# Side-chain replacements in a minibinder against a PqqD family protein

The target is a bacterial PqqD family protein.

Target sequence: MNIEALRTEPDDPGLTGIVVDGRIVSVVPTHDIEALGLTVGQQWDHATQSRVEHSLLVDRARRDALILLADGAPEEHLSQELKAQNHSPEAVNDAMQHLHADGWLTSLPPVGPDSEPDS

Starting binder: QPFEESEEYPMAKLDERMGNELYKKLDEFKAKYMSKKGILSKEGQKALRKLLKGYKKEHDKYFN

Here is the predicted structure of the unmutated complex.
């Protein structure tokens, strides 16, 4: 089965539907299409499906991590809290790497009387 | 003509839309309030926590 179309959502150009076998099988952020290596005519095989699924799972873990930080969770407890919310270790690891790269972990310090940054 | 949609598609679409909207607001927030060292003022930190709590509250209406 092959990707028949990458259809930008009519009401939200920031989303793209992946069309396979006459069906929209997934929706991803439009800006992720290139990074995911998705093209029309490409085989919709297990490796490609897993790549798309992992990207979406990482995104959900990243959003939940930000919410936990906003609620005052310490950085050192984030991975444990995310796993308790049923995020996979692989998704948690990649989400934490994104948060570090974007600088969000340093922008929302933990809430606590003795919390001090190491630098 | 129109493609078939799974039963899960409307909720998956909503989830990704809410994510995109959050990241767009975070990028604008970062550009406006974050210093070159990646540090927010205390006012910026409070505003950011309010934005994220608002996102969680809205997201929970549909996904919890």
């Amino acid at each position: 089965m092959n990707i028949e179309a990458l259809r930008t959502e009519p009401d939200d150009p920031g989303l793209t539907g992946i069309v396979v076998d006459g069906r929209i099988v997934s929706v991803v952020p439009t800006h992720d299409i290139e990074a995911l290596g998705l093209t029309v005519g490409q085989q919709w095989d297990h490796a490609t499906q897993s790549r798309v699924e992992h990207s979406l799972l990482v995104d959900r873990a990243r959003r939940d991590a930000l919410i936990l930080l906003a609620d005052g969770a310490p950085e050192e407890h984030l991975s444990q809290e995310l796993k308790a919310q049923n995020h996979s270790p692989e998704a948690v690891n990649d989400a934490m790497q994104h948060l570090h790269a974007d600088g969000w972990l340093t922008s929302l310090p933990p809430v606590g009387p003795d919390s001090e940054p190491d630098s | 003509q129109p493609f078939e949609e799974s039963e899960e598609y409307p909720m998956a679409k909503l989830d990704e839309r809410m994510g995109n909207e959050l990241y767009k607001k975070l990028d604008e927030f970062k550009a406006k309030y974050m210093s070159k060292k990646g540090i927010l003022s205390k006012e910026g930190q409070k505003a950011l926590r309010k934005l994220l709590k608002g996102y969680k509250k809205e997201h929970d209406k549909y996904f919890n």

Nothing here is measured in an assay: all structures and effects on binding are computed predictions.

## Y to K at position 55

In the starting design, our first reference, binder Y55 sits in the second helix, hydrogen-bonding to target R63 and resting against R63 and I67. With K here, would you expect a stronger or weaker binder?

Prediction: Far weaker.

The mutant has no reliable modelled placement, so its contacts cannot be read. Losing the ring and its hydrogen bond while bringing a positive charge near an arginine is a plausible cause. Y55 stays.

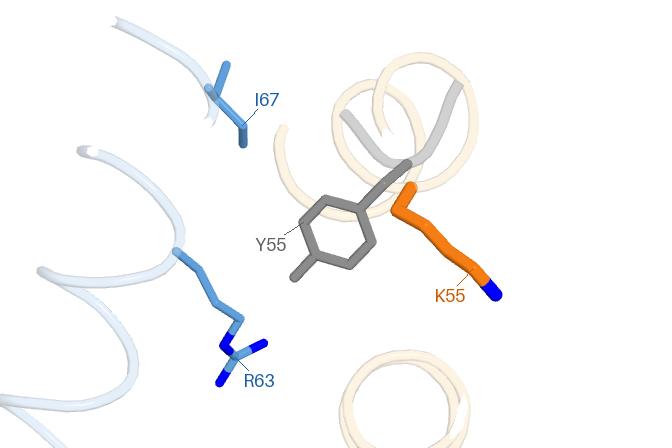
Y to K at position 55, overlaid on the earlier design's pose, with the old side chain gray, the new one orange, and target R63 and I67 blue. Each close-up shows one of several predicted models, with close polar atoms joined by dashes; the text goes by what most predictions agree on, which may be fewer bonds.

## F to I at position 29

Binder F29, in the first helix, makes no lasting contact with the target. Does replacing it with I help predicted binding, hurt it, or do neither?

Prediction: It helps.

I29 makes no lasting contact either, and the backbone of binder G38 loses a hydrogen bond to target S107. The contacts do not explain the gain, though packing within the binder might. This mutant becomes the reference.

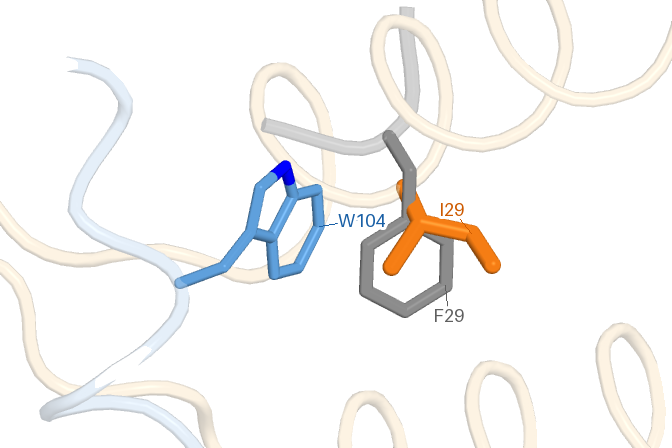
F to I at position 29, with target W104.

## E to I at position 16

Binder E16, in the first helix, lies against target L15 and L56. It forms a salt bridge with R63 but also sits near the negatively charged D59. Is I expected to favor binding or disfavor it?

Prediction: It favors binding.

I16 nestles against target L15, V27, V28 and P29, while binder P2 and F3 gain contacts along the target strand from R23 to S26. Covering a nonpolar patch and removing a repulsion probably outweigh the lost salt bridge. The reference now carries both I16 and I29.

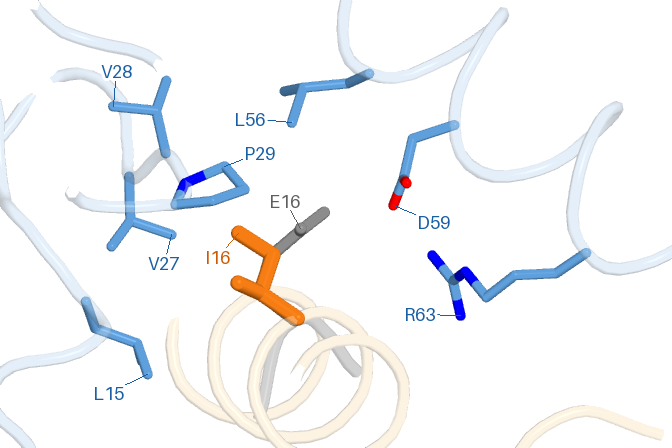
E to I at position 16, with target L15, V27, V28, P29, L56, D59 and R63.

## L to E at position 22

Binder L22, in the first helix, leans on target R63. Would the E mutant be expected to bind less well than the reference?

Prediction: Yes, far less well.

An acid beside an arginine sounds attractive, but no dependable bound arrangement emerges. Leucine may supply nonpolar packing, against the arginine's stem or within the binder, that glutamate cannot. L22 stays.

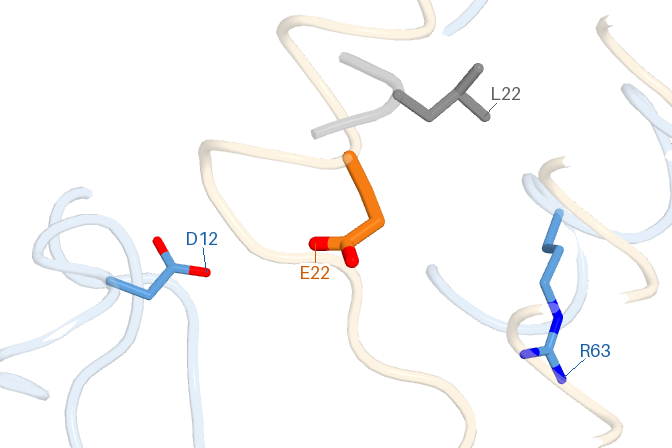
L to E at position 22, with target D12 and R63.

## D to K at position 15

Binder D15, in the first helix, forms salt bridges with target R60 and R63, and its backbone hydrogen-bonds to R63. With K here, how does modelled binding compare with the reference?

Prediction: The mutant binds worse.

K15 has no stable hold on the target. The charge reversal removes the salt bridges, and the arginines probably repel the lysine. The replacement is dropped.

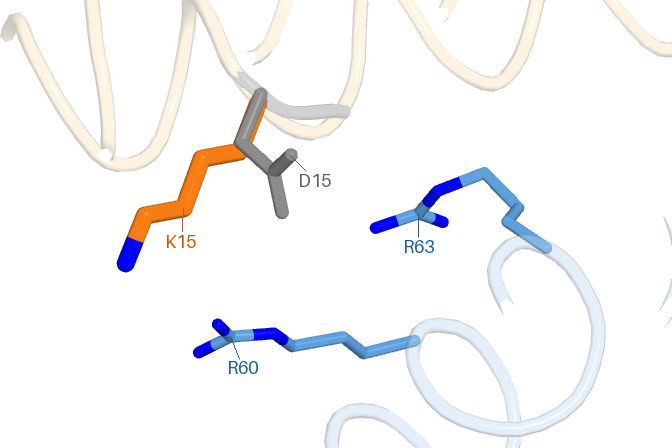
D to K at position 15, with target R60 and R63.

## Y to Q at position 55

In the current reference, binder Y55 hydrogen-bonds to target R63 and lies against I67. Is the computed effect of Q on affinity positive, negative or null?

Prediction: Negative.

Q55 only grazes those residues, and a new hydrogen bond from binder H59 to target R60 does not compensate. Glutamine can form hydrogen bonds, but seems to lack the reach and broad surface needed here. The reference keeps Y55.

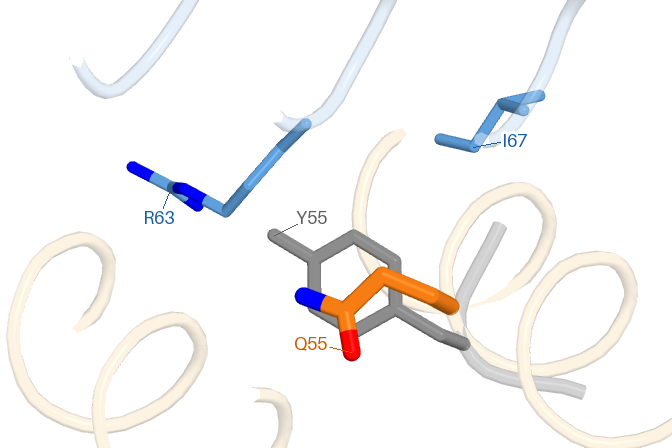
Y to Q at position 55, with target R63 and I67.

## H to Y at position 59

Binder H59, in the second helix, just brushes target R60 and R63. Would you expect Y to make a stronger or weaker binder?

Prediction: Neither; it is comparable to before.

Y59 makes only glancing contact with target R63. The position appears too peripheral for a larger ring to matter, and H59 stays.

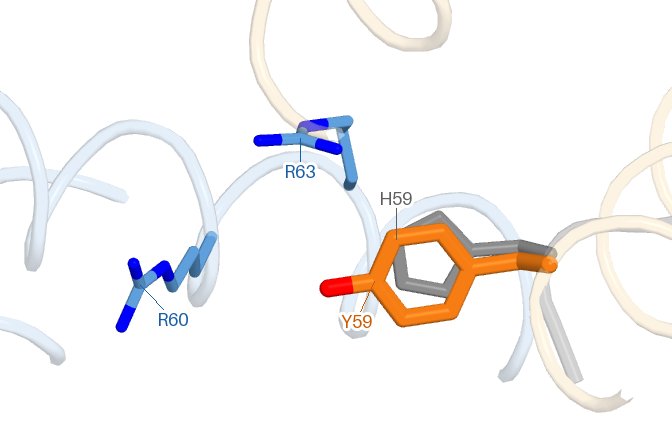
H to Y at position 59, with target R60 and R63.

## L to V at position 26

Binder L26, in the first helix, sits against target W104. How would you rate V for predicted binding: helpful, harmful or neutral?

Prediction: Neutral.

V26 still reaches the tryptophan, suggesting that a smaller aliphatic side chain can do the same job. With no clear gain, the reference keeps L26.

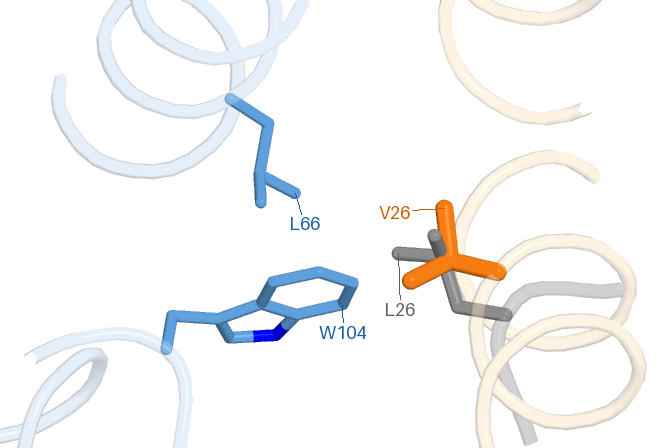
L to V at position 26, with target L66 and W104.

## F to Y at position 3

F3, in the binder's opening loop, lies along target strand residues I24, V25 and S26. Is Y expected to favor binding or disfavor it?

Prediction: It disfavors binding.

Y3 has no persistent target contact. Its neighbors let go too: binder P2 leaves target R23, and binder E4 loses its packing and hydrogen bond with target I24. The added hydroxyl may be hard to accommodate, unsettling the whole loop. F3 stays.

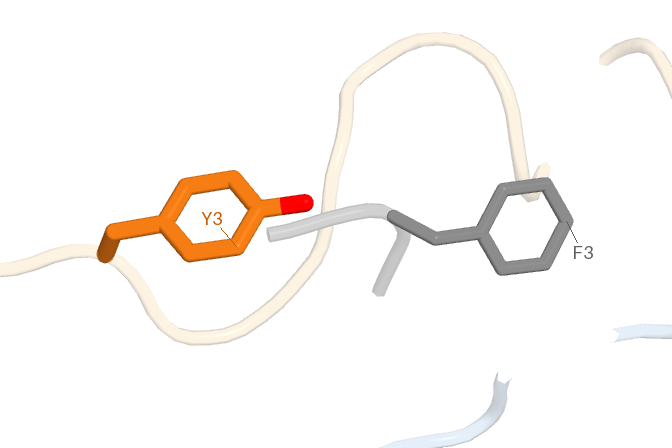
F to Y at position 3, with the old binder overlaid on the new pose and no target residue near enough to draw.

## H to W at position 59

Binder H59 has only marginal contact with target R60 and R63. Would a mutant with the much larger W be expected to bind less well than the reference?

Prediction: No, about as well.

Like tyrosine, W59 merely skims target R63. Extra aromatic surface seems to find little to cover here, so the reference is unchanged.

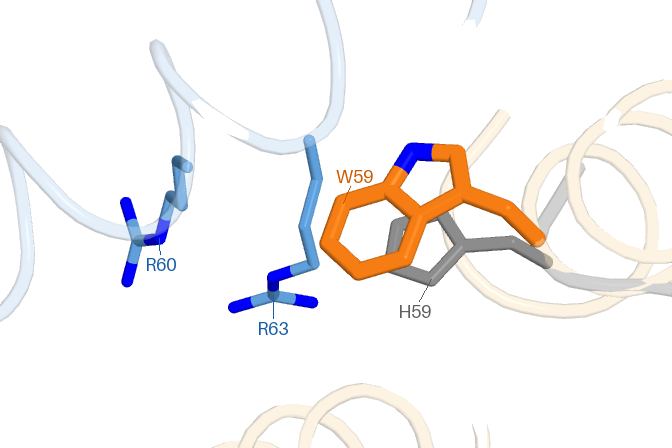
H to W at position 59, with target R60 and R63.

## F to I at position 63

Binder F63, at the end of the second helix, lightly touches target R60. After replacement with I, how does predicted binding compare?

Prediction: The mutant binds worse than the reference.

I63 has no sustained target contact, although binder K56 gains a salt bridge with target D71. Losing so faint a touch hardly explains the result; the ring may instead support the binder's own fold. F63 is retained.

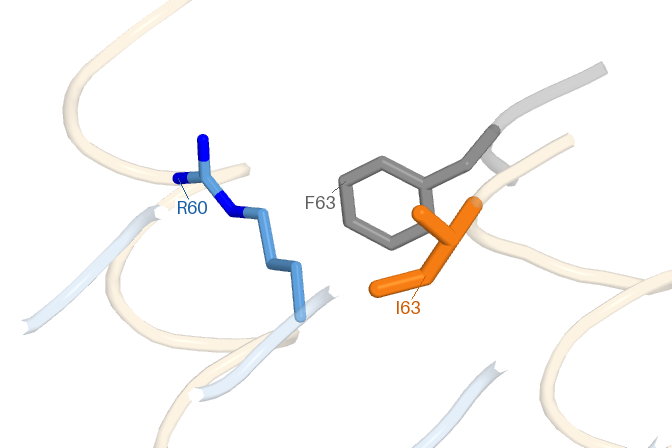
F to I at binder position 63, with target R60.

## A to M at position 12

Binder A12, in the first helix, scarcely reaches target V27. Is the modelled effect of M on affinity positive, negative or null?

Prediction: Null.

Binder M12 and Y9 now both rest on target V27, but the backbone of binder D15 loses its hydrogen bond to target R63. The gains and the loss may cancel. A12 stays.

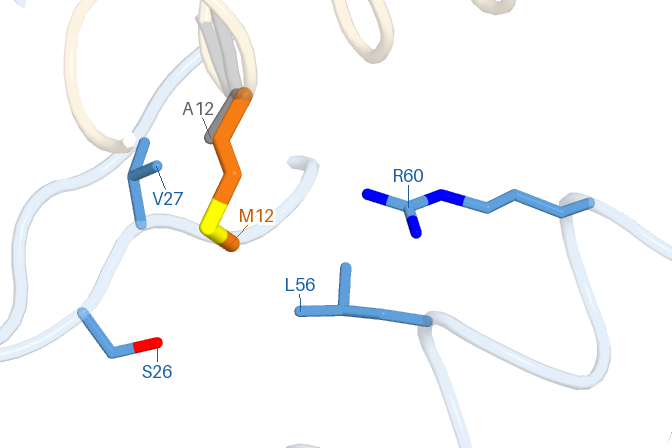
A to M at position 12, with target S26, V27, L56 and R60.

## Y to E at position 23

Binder Y23, in the first helix, hydrogen-bonds to target D59 and lies across D59, R62 and R63. With E here, would you expect a stronger or weaker binder?

Prediction: Neither; the two are comparable.

E23 forms a salt bridge with target R62, which plausibly makes up for the ring's lost contacts. The replacement is not carried forward.

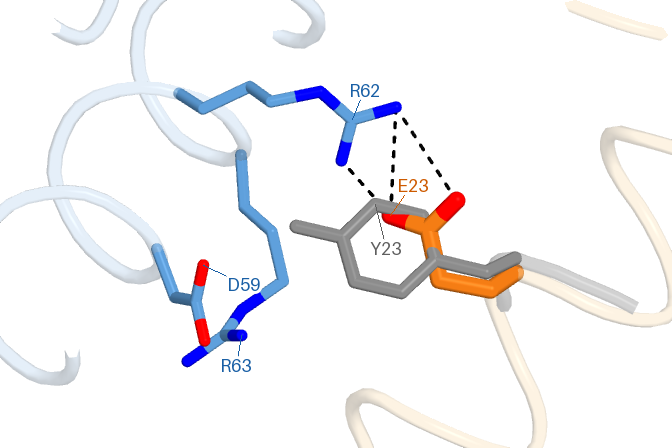
Y to E at position 23, with target D59, R62 and R63.

## D to W at position 15

Binder D15 pairs its negative charge with target R60 and R63. Does W help predicted binding, hurt it, or leave it alone?

Prediction: The replacement is neutral.

W15 spreads over target D59, R60 and R63 and keeps the backbone hydrogen bond to R63, although binder L22 and Y23 lose their packing against that arginine. A broad ring can apparently stand in for the salt bridges. The reference keeps D15.

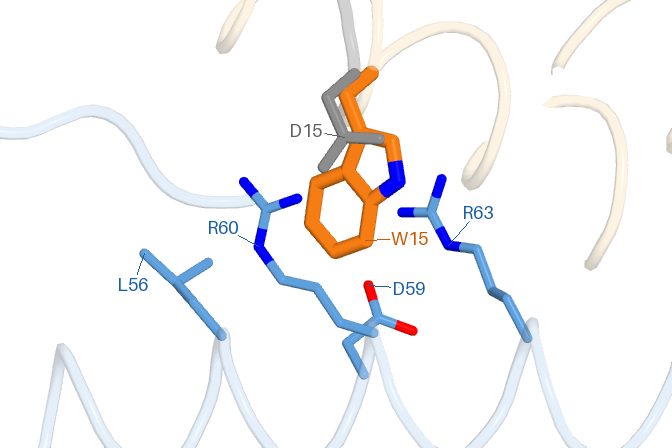
D to W at position 15, with target L56, D59, R60 and R63.

## Y to I at position 55

Binder Y55 combines a hydrogen bond to target R63 with nonpolar contact to I67. Is I expected to favor binding or disfavor it?

Prediction: It disfavors binding.

I55 touches target R63 but loses both the hydrogen bond and the I67 contact. Binder Y23 also disengages from target D59 and R63. Taken with K and Q, this suggests that the site needs tyrosine's combination of ring and polar tip. Y55 stays.

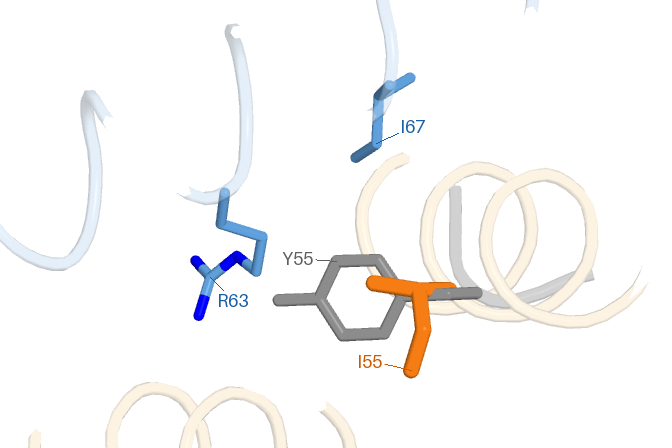
Y to I at position 55, with target R63 and I67.

## K to Y at position 13

Binder K13, in the first helix, forms a salt bridge with target E9 and runs alongside E9, L15 and V27. Would the Y mutant be expected to bind less well than the reference?

Prediction: Yes, less well.

Y13 hydrogen-bonds to target E9 and contacts E9, I24 and V27. Meanwhile, binder P2 loses target R23, and binder F3 loses target V25 and S26. The likely costs are the missing charge pair and a disturbed opening loop. K13 is retained.

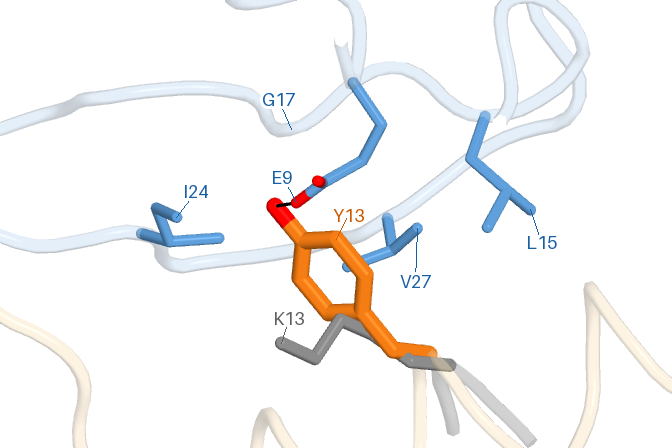
K to Y at position 13, with target E9, L15, G17, I24 and V27.

## D to Q at position 15

Binder D15 holds target R60 and R63 through salt bridges. With the uncharged Q in its place, how does computed binding compare?

Prediction: The mutant binds worse than the reference.

Q15 hardly engages either arginine. Across K, W and Q, what seems to matter is firm contact with this pair, whether through opposite charge or a large ring. D15 stays.

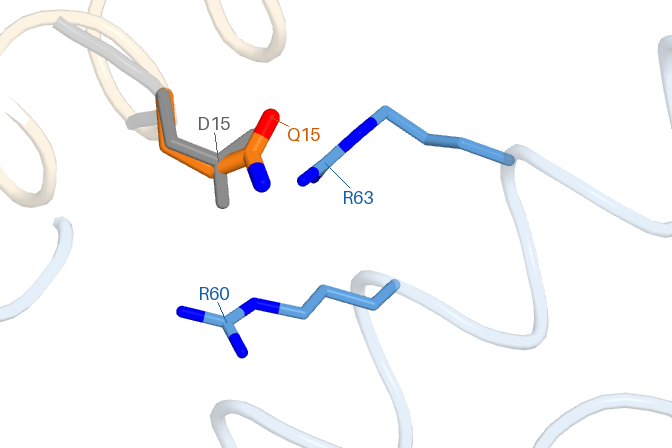
D to Q at position 15, with target R60 and R63.

## L to Y at position 26

Binder L26 makes nonpolar contact with target W104. Is the predicted effect of Y on affinity positive, negative or null?

Prediction: Strongly negative.

Y26 still meets target W104 and adds hydrogen bonds to S107 and the backbone of D102. However, binder K30 loses its own contacts with D102 and W104. Since valine is tolerated, the bulkier tyrosine probably crowds the site at a cost its new bonds cannot repay. The reference keeps L26.

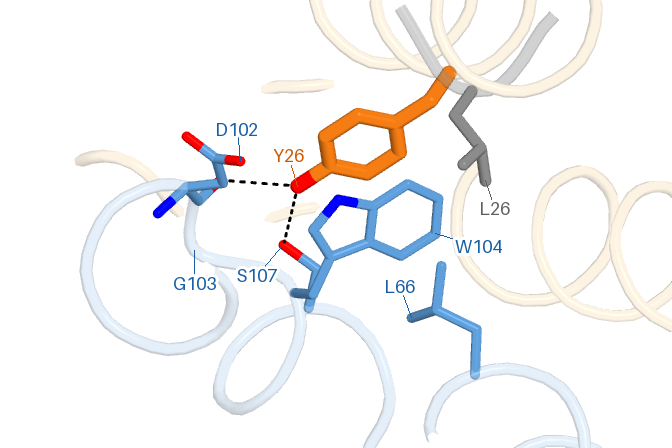
L to Y at position 26, with target L66, D102, G103, W104 and S107.

## G to L at position 19

Binder G19, in the first helix, makes only faint contact with target R63. Would you expect L to give a stronger or weaker binder?

Prediction: Weaker.

L19 presses against target D59 and R63, while binder F3 trades target V25 and S26 for R7 and V19. The added bulk may act as a wedge, shifting how the binder sits. G19 stays.

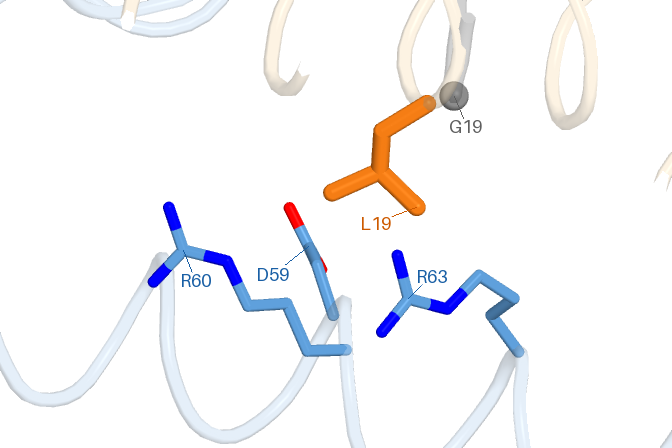
G to L at position 19, with target D59, R60 and R63.

## The resulting design

The best design overall combines F to I at position 29 with E to I at position 16. It is predicted to bind far better than the start, and its interface is modelled with confidence.

Final binder: QPFEESEEYPMAKLDIRMGNELYKKLDEIKAKYMSKKGILSKEGQKALRKLLKGYKKEHDKYFN

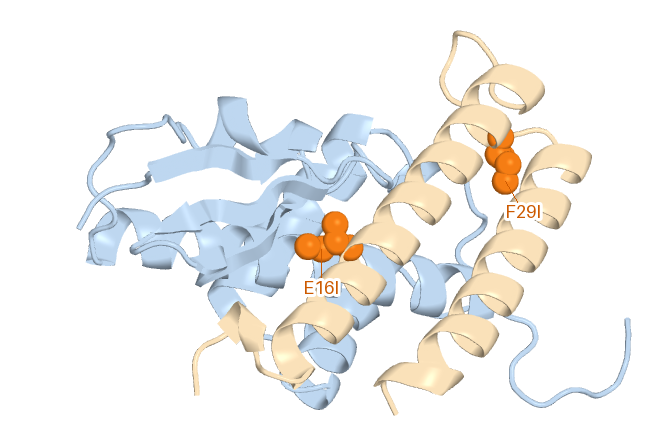
The final complex, with the target pale blue, the binder pale orange, and the side chains that differ from the start as orange spheres.

## What this target wants from a binder

Along the target's strands, the predictions favor nonpolar contact: isoleucine at binder position 16 against target L15, V27, V28 and P29, and phenylalanine at position 3 against target I24 to S26. Lysine at position 13 adds a charge pair with target E9. Tyrosine is disfavored at both 3 and 13.

Around target R60 and R63, they favor a binder with tyrosine at 55, leucine at 22 and glycine at 19. Position 15 accepts aspartate or tryptophan, and position 23 tyrosine or glutamate. Replacements to avoid are lysine or glutamine at 15 or 55, isoleucine at 55, leucine at 19 and glutamate at 22, where a nearby arginine is not enough to make an acid welcome.

Beside target W104, the predictions favor a modest aliphatic side chain at binder position 26, leucine or valine, and strongly disfavor tyrosine. Away from the main contacts, they prefer isoleucine at binder position 29 and phenylalanine at 63, possibly for the sake of the fold, while the larger side chains tried at 12 and 59 bring no predicted gain.